# Side-chain swaps in a minibinder against primosomal replication protein N

The target is primosomal replication protein N from Catenovulum, or possibly one domain of it. Its binding site is mostly helical, with adjoining loops, and mixes hydrophobic, polar and charged side chains.

Target sequence: MAEPLKTKTEQTLNQLISKISQLPYQEKIISLLQFHSSYACQSELLQDYASETQQLIDQCFAHNNERLFDRLNDQLELLTKCAVNQKIEDISNESNYTSRLGRMHKKLAEYRQYLTRFDDQIRLNPNLPDNHQLRVRRQRCLDAIEKLESQISRFEQKRNFY

Starting three-helix minibinder: SQEILRALMRMTREAQAEIERMMRGSDPWPQLLVTPGIRNMASQAALVVATLAEGVPREEVKRRLRELKAEVRELGGPEPMARVFDRLIELV

Here is the predicted structure of the unmutated complex.
Amino acid sequence: MAEPLKTKTEQTLNQLISKISQLPYQEKIISLLQFHSSYACQSELLQDYASETQQLIDQCFAHNNERLFDRLNDQLELLTKCAVNQKIEDISNESNYTSRLGRMHKKLAEYRQYLTRFDDQIRLNPNLPDNHQLRVRRQRCLDAIEKLESQISRFEQKRNFY
Amino acid sequence: SQEILRALMRMTREAQAEIERMMRGSDPWPQLLVTPGIRNMASQAALVVATLAEGVPREEVKRRLRELKAEVRELGGPEPMARVFDRLIELV
């Protein structure tokens, strides 16, 4: 019989939410939840995430579906890390989507700085041939920027559908 | 205390894999319930370990972990989960 385990899981959820609600950085945690792939809702209210997890508990124990239990475990693991981890950077670095998106944007900014430097150097030497090293490096940088922008767009689209 | 919490997550994944191997060939409902039981116990253990940062003495944290271990055994929890608590108590 699954009834005692369902009740225990609900008690654990309530303890995690209560702990998070008492933390001085609750607003940063809610922002992390808002953009994490484990949750479908995008809310500024902690209660809405608690409600989504409660609905998932109900579905897991009503339907006995392995995928639903895996999703429940992901949400509970995230809430546990939030409740016990005082460093938001550590949670973000462990997030599959938030940490990866942050690194992609940082790299994009670096590439755009390089592109600006190549453009400045080429402007000082406008008669350089098309196969000159500066022009080749500029084109490689531009190609890398376009590829990275496409990856970011796909990554953000995936996040919005989950 | 973050190192202890990371060790807990790793040990929980290892225990889950071992339990799934022990239950190989068993098919139904009880096997599916093991996963949420493991997660529930890991979350409870993490909450107890986190009280170290709040100043709870190490011996009191160990006492609370022993209480959780006893609860796991009363609910019929598999031996690999009991070993997670033993290893965790050693780390504390």
């Amino acid at each position: 019989m699954a009834e005692p385990l369902k009740t225990k899981t609900e008690q654990t959820l309530n303890q995690l939410i209560s702990k998070i609600s008492q933390l001085p950085y609750q607003e940063k945690i809610i922002s992390l939840l808002q953009f994490h792939s484990s949750y479908a809702c995008q809310s500024e209210l902690l209660q809405d995430y608690a409600s989504e997890t409660q609905q998932l508990i109900d579905q897991c124990f009503a339907h006995n579906n392995e995928r639903l239990f895996d999703r429940l475990n992901d949400q509970l693991e995230l809430l546990t890390k939030c409740a016990v981890n005082q460093k938001i950077e550590d949670i973000s670095n462990e997030s599959n989507y938030t940490s990866r998106l942050g690194r992609m944007h940082k790299k994009l900014a670096e590439y755009r700085q390089y592109l600006t430097r190549f453009d400045d150097q080429i402007r000082l030497n406008p008669n350089l041939p098309d196969n000159h090293q500066l022009r080749v490096r500029r084109q490689r940088c531009l190609d890398a920027i376009e590829k990275l922008e496409s990856q970011i767009s796909r990554f953000e689209q995936k996040r919005n559908f989950y | 205390s973050q190192e202890i919490l990371r060790a807990l997550m790793r040990m929980t994944r290892e225990a889950q894999a071992e339990i799934e191997r022990m239950m190989r060939g068993s098919d139904p409902w009880p096997q599916l319930l093991v996963t949420p039981g493991i997660r529930n116990m890991a979350s409870q253990a993490a909450l107890v370990v986190a009280t170290l940062a709040e100043g709870v003495p190490r011996e009191e944290v160990k006492r609370r972990l022993r209480e959780l271990k006893a609860e796991v055994r009363e609910l019929g929890g598999p031996e690999p989960m009991a070993r997670v608590f033993d290893r965790l108590i050693e780390l504390v």

Every binding verdict here rests on a prediction, and the structures too are computed rather than measured. Each variant is ranked against the parent sequence, meaning the best design so far.

## 1. R39N

After R39N, the binder is predicted to hold the target about as tightly as the parent sequence does. On binder helix 2, arginine lies against target N73, L76 and E77. Asparagine reaches only N73 but adds a hydrogen bond to it, which may offset the lost packing. R39 stays.

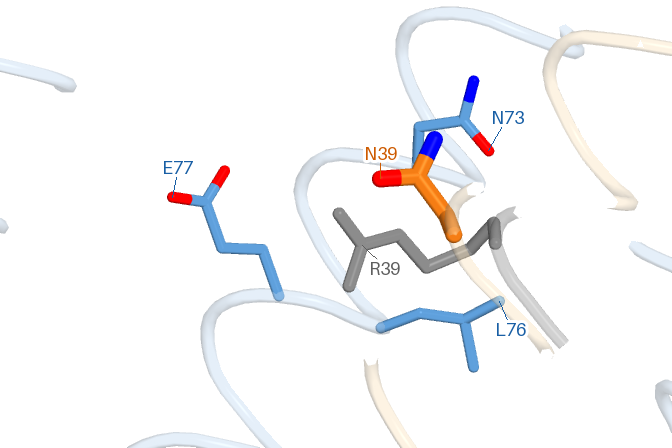
R39N, with the old side chain in gray, the new one in orange, and target N73, L76 and E77 in blue. Each close-up shows one of several predicted models, with close polar atoms joined by dashes; the text goes by what most predictions agree on, which may be fewer bonds.

## 2. M9D

M9D is predicted to strongly disfavor complex formation. The helix 1 methionine only grazes target T80, and the variant has no reliable modelled placement, so the contacts do not explain so large a loss. The swap is set aside.

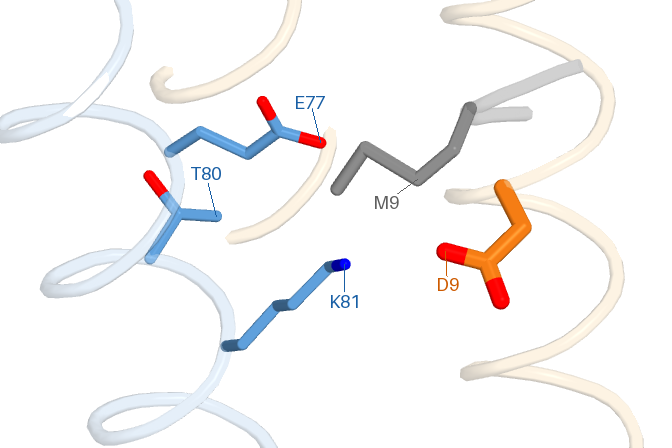
M9D beside target E77, T80 and K81.

## 3. E54P

In brief, the prediction for E54P is far worse. The helix 2 glutamate forms a salt bridge with target K19, while the variant finds no dependable pose. Proline removes the charge and may also distort the helix. E54 stays.

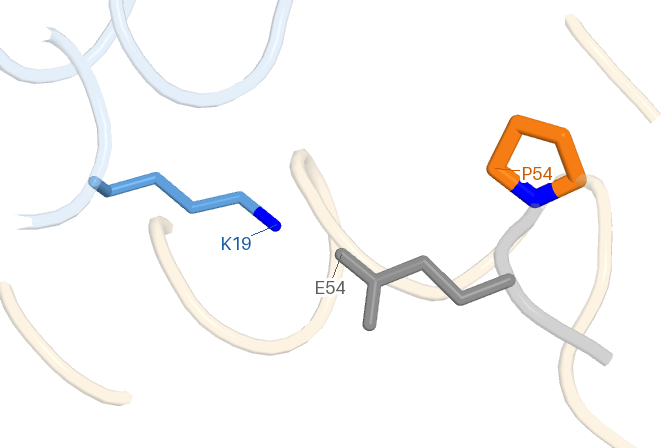
E54P near target K19, with the variant laid onto the parent's pose.

## 4. E54K

Relative to the parent sequence, E54K is expected to bind far worse. No trustworthy complex emerges. Lysine suits a helix but would face target K19 with a like charge, suggesting that the lost salt bridge matters in both this variant and E54P. E54 again stays.

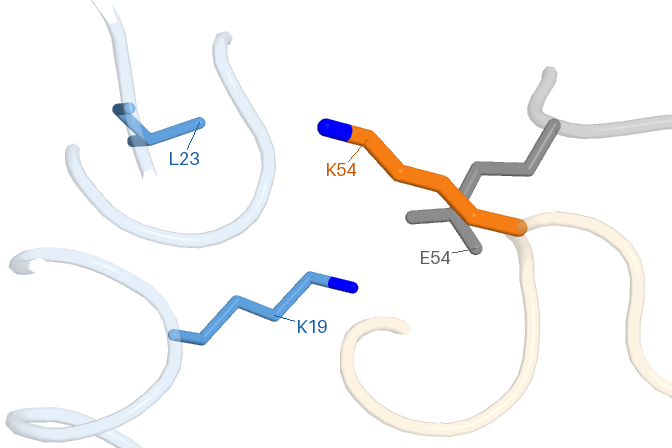
E54K with target K19 and L23.

## 5. N40V

N40V yields a tighter predicted binder. On helix 2, asparagine touches target K8 and hydrogen-bonds to T12. Valine gives up that bond and rests against K8 and T9, while binder Q44 gains contact with K8. A compact nonpolar group plausibly suits the carbon-rich parts of these target side chains. The swap is carried forward.

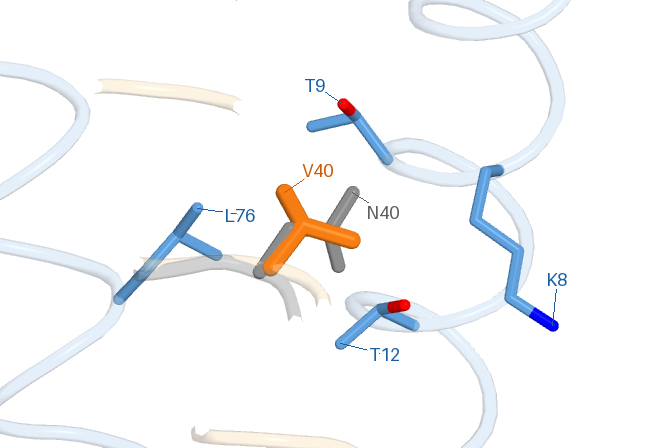
N40V with target K8, T9, T12 and L76, the old binder laid onto the new pose.

## 6. R39I/L75W

The computed effect of R39I/L75W on binding is roughly neutral. Isoleucine keeps contact with target N73 and L76 but loses E77. On helix 3, tryptophan exchanges leucine's contacts with target P4 and K8 for one with M1. The separate effects could be small or could cancel, and neither swap is kept.

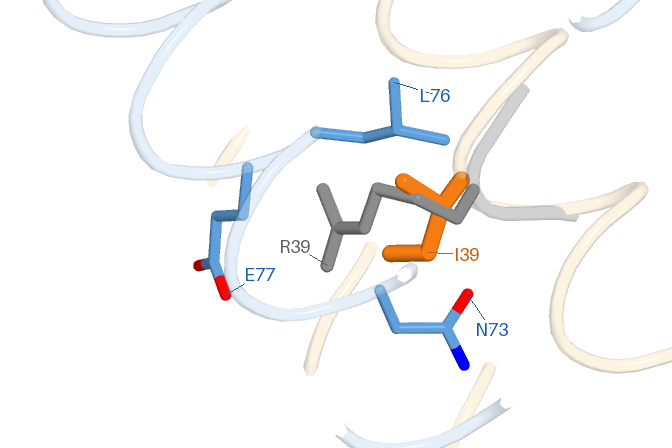
R39I with target N73, L76 and E77.

## 7. E71D

With E71D, the modelled grip on the target is about as tight as before. The shorter helix 3 acid retains the salt bridge to target K8 but no longer packs against it, and binder W29 loses contact with target N64. Charge seems to matter more than reach here. E71 stays.

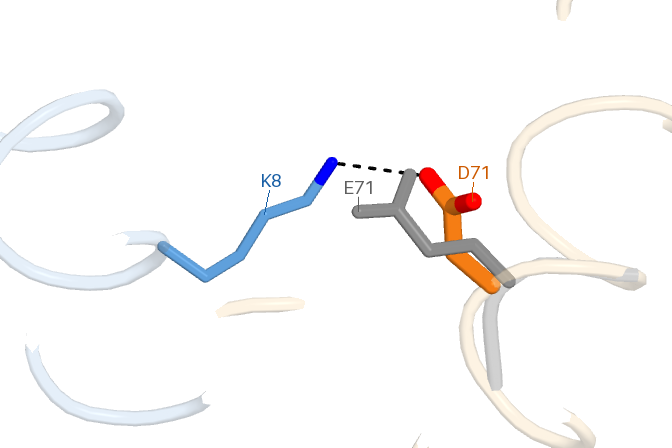
E71D and target K8, with the old binder laid onto the new pose.

## 8. L47S

L47S is expected to work heavily against complex formation. The helix 2 leucine nestles against target L16 and K19, and the serine variant cannot be placed with confidence. A small hydroxyl side chain probably cannot cover the nonpolar surface of a leucine and a lysine stem. L47 stays.

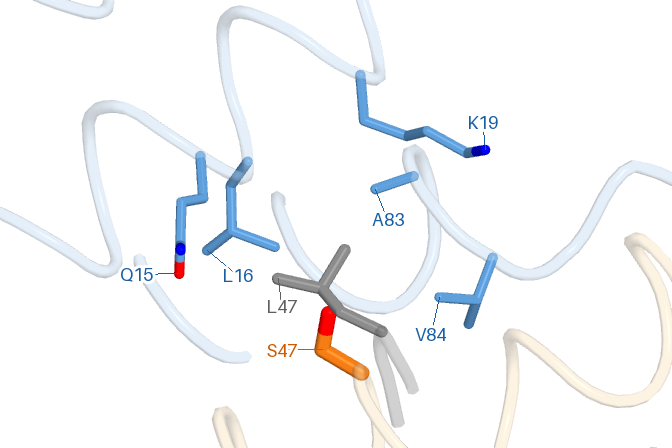
L47S laid onto the parent's pose, with target Q15, L16, K19, A83 and V84.

## 9. W29R

In a word, the prediction for W29R is better. The helix 2 tryptophan leans on target loop residue N64, whereas arginine makes no persistent target contact. The contacts leave the gain unexplained, although a flexible, charged residue may suit the interface edge. R29 joins the parent sequence.

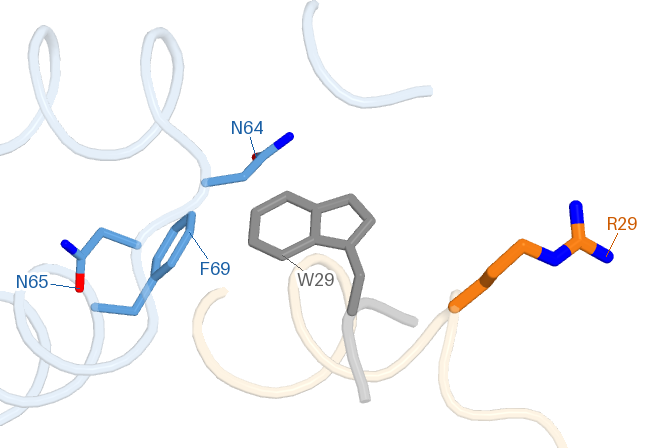
W29R near target N64, N65 and F69.

## 10. R13F

Compared with the parent sequence, R13F is predicted to bind about the same. The helix 1 arginine pairs with target E77 but also sits near the positive K81. Phenylalanine instead touches target N96. Removing an attraction and a repulsion together may be an even trade. R13 stays.

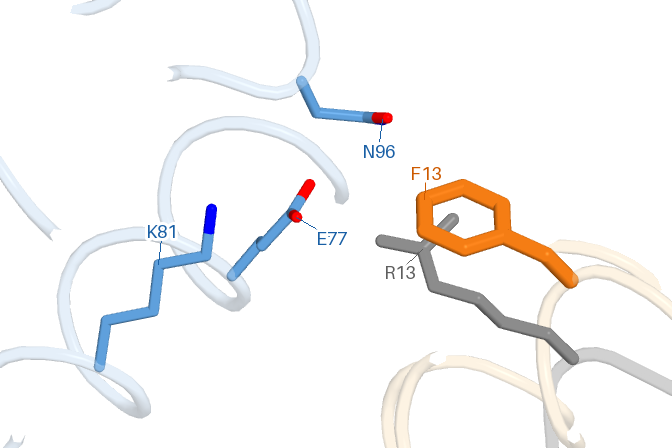
R13F with target E77, K81 and N96.

## 11. M9D/T35R

Applied to this binder, M9D/T35R gives tighter predicted binding. Methionine only brushes target T80 and K81, while aspartate hydrogen-bonds to Q86. On helix 2, threonine's glancing contact with target N73 gives way to an arginine salt bridge with D70. Binder L33 gains packing against target L5, and binder E71 loses its packing against target K8.

Both swaps are carried forward. M9D alone fares badly in variant 2, but the parent sequence has since acquired N40V and W29R, and T35R is never tested alone, so neither swap can take the credit.

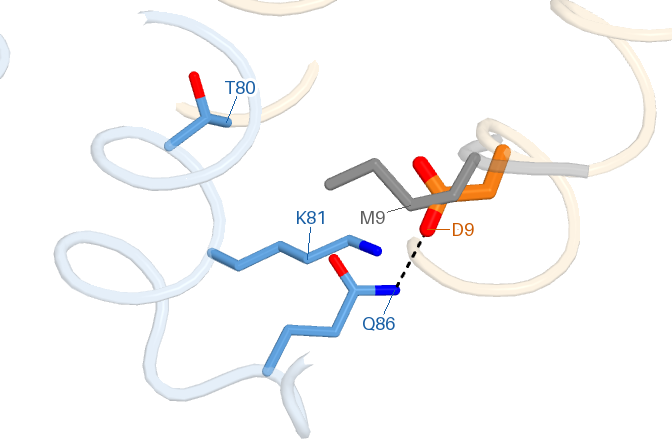
M9D with target T80, K81 and Q86.

## 12. L5I

Judged against the parent sequence, the modelled effect of L5I is about neutral. Both helix 1 side chains contact target V84, and isoleucine also reaches Q86. Either aliphatic shape appears adequate, and binder L5 stays.

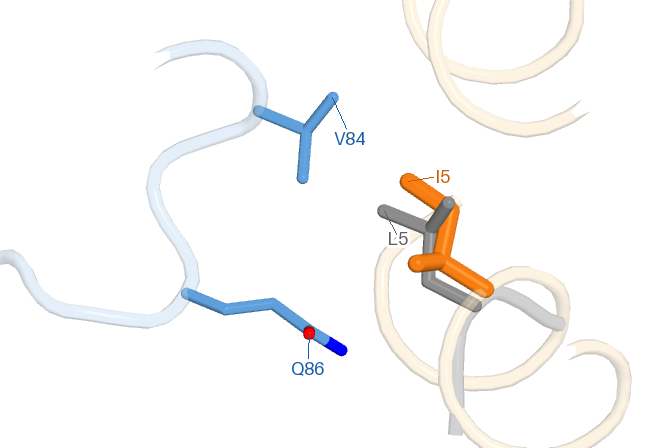
L5I beside target V84 and Q86.

## 13. D9R/L75H

After D9R/L75H, the binder is predicted to hold on far more loosely. In the parent sequence, D9 hydrogen-bonds to target Q86 and L75 rests on target P4; the variant has no reliable pose. Arginine may be repelled by target K81, or histidine may weaken nonpolar packing, but the two effects cannot be separated. Both swaps are dropped.

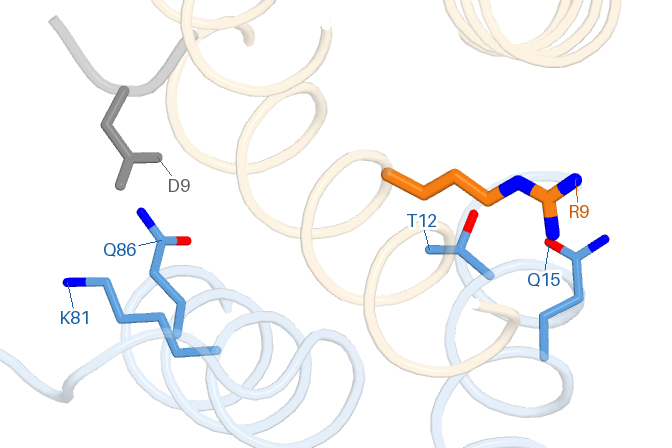
D9R laid onto the parent's pose, with target T12, Q15, K81 and Q86.

## 14. E54D

E54D is expected to leave complex formation essentially unaffected. Aspartate preserves the salt bridge to target K19. Set beside the proline and lysine results, this suggests that the position needs a negative charge and tolerates either length. E54 stays.

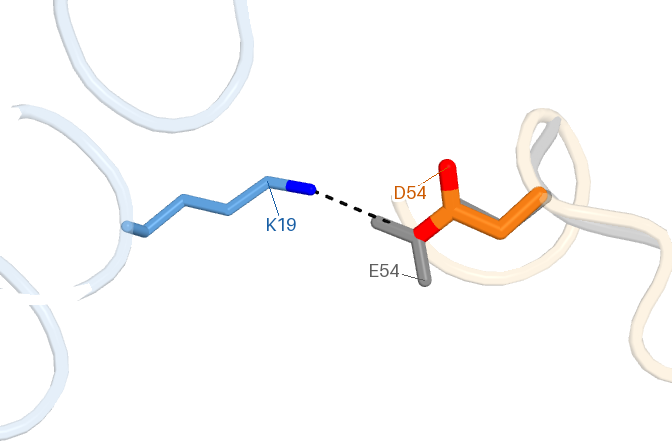
E54D with target K19.

## 15. P36L

The computed verdict on P36L is simply better. The helix 2 proline touches target F69, while leucine reaches F61, F69 and L72. Binder Q16 gains a hydrogen bond to target N73, and binder R29 now bonds to the backbone of target C60 and F61. Binder L32 and L33 lose contact with target N64 and A2, respectively. Leucine probably fills the hydrophobic patch more fully and may make the helix more regular. The swap is kept.

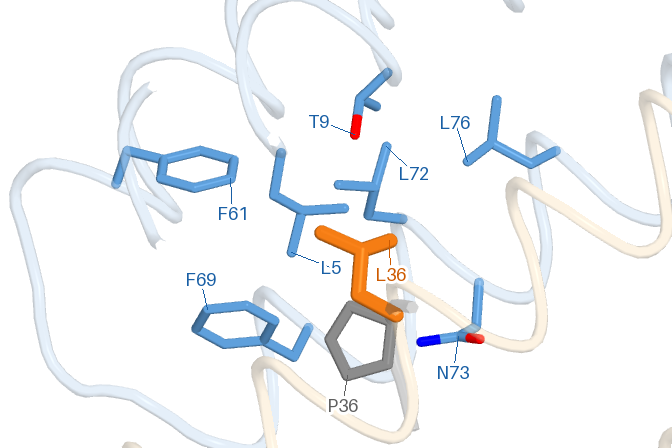
P36L among target L5, T9, F61, F69, L72, N73 and L76.

## The resulting complex

The best design is variant 15, which carries M9D/W29R/T35R/P36L/N40V. Its predicted binding ranks far above that of the starting design, and its interface is modelled with confidence.

Final sequence: SQEILRALDRMTREAQAEIERMMRGSDPRPQLLVRLGIRVMASQAALVVATLAEGVPREEVKRRLRELKAEVRELGGPEPMARVFDRLIELV

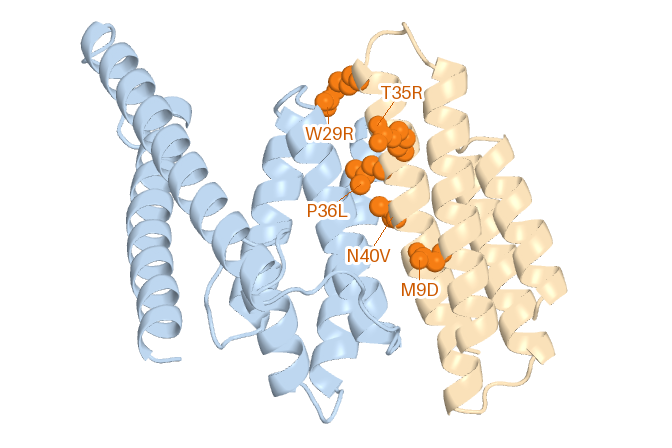
The whole final complex, with the target in pale blue, the binder in pale orange, and side chains that differ from the start as orange spheres.

## What this target wants from a binder

The predictions favor a nonpolar face on binder helix 2: leucine at 36 against target F61, F69 and L72, valine at 40 against target K8, T9 and T12, and leucine at 47 against target L16 and K19. Between these, binder S43 hydrogen-bonds to target T80 and binder Q44 to target T12 and Q15, though neither is varied.

Around that face, they favor complementary charge. The clearest case is an acid of either length at binder 54, opposite target K19. Either acid at 71 likewise pairs with target K8. In the final model, binder R35 bridges to target E66 and D70, and binder R29 bonds to the backbone of target C60, F61 and H63. Binder D9 pairs with target K81 but lies near the like-charged E77, and it is favored only in the company of other swaps.

Binder positions 5, 13 and 39 tolerate the alternatives tried. The predictions argue against proline or lysine at 54, serine at 47, the D9R/L75H combination, and M9D alone in the starting sequence.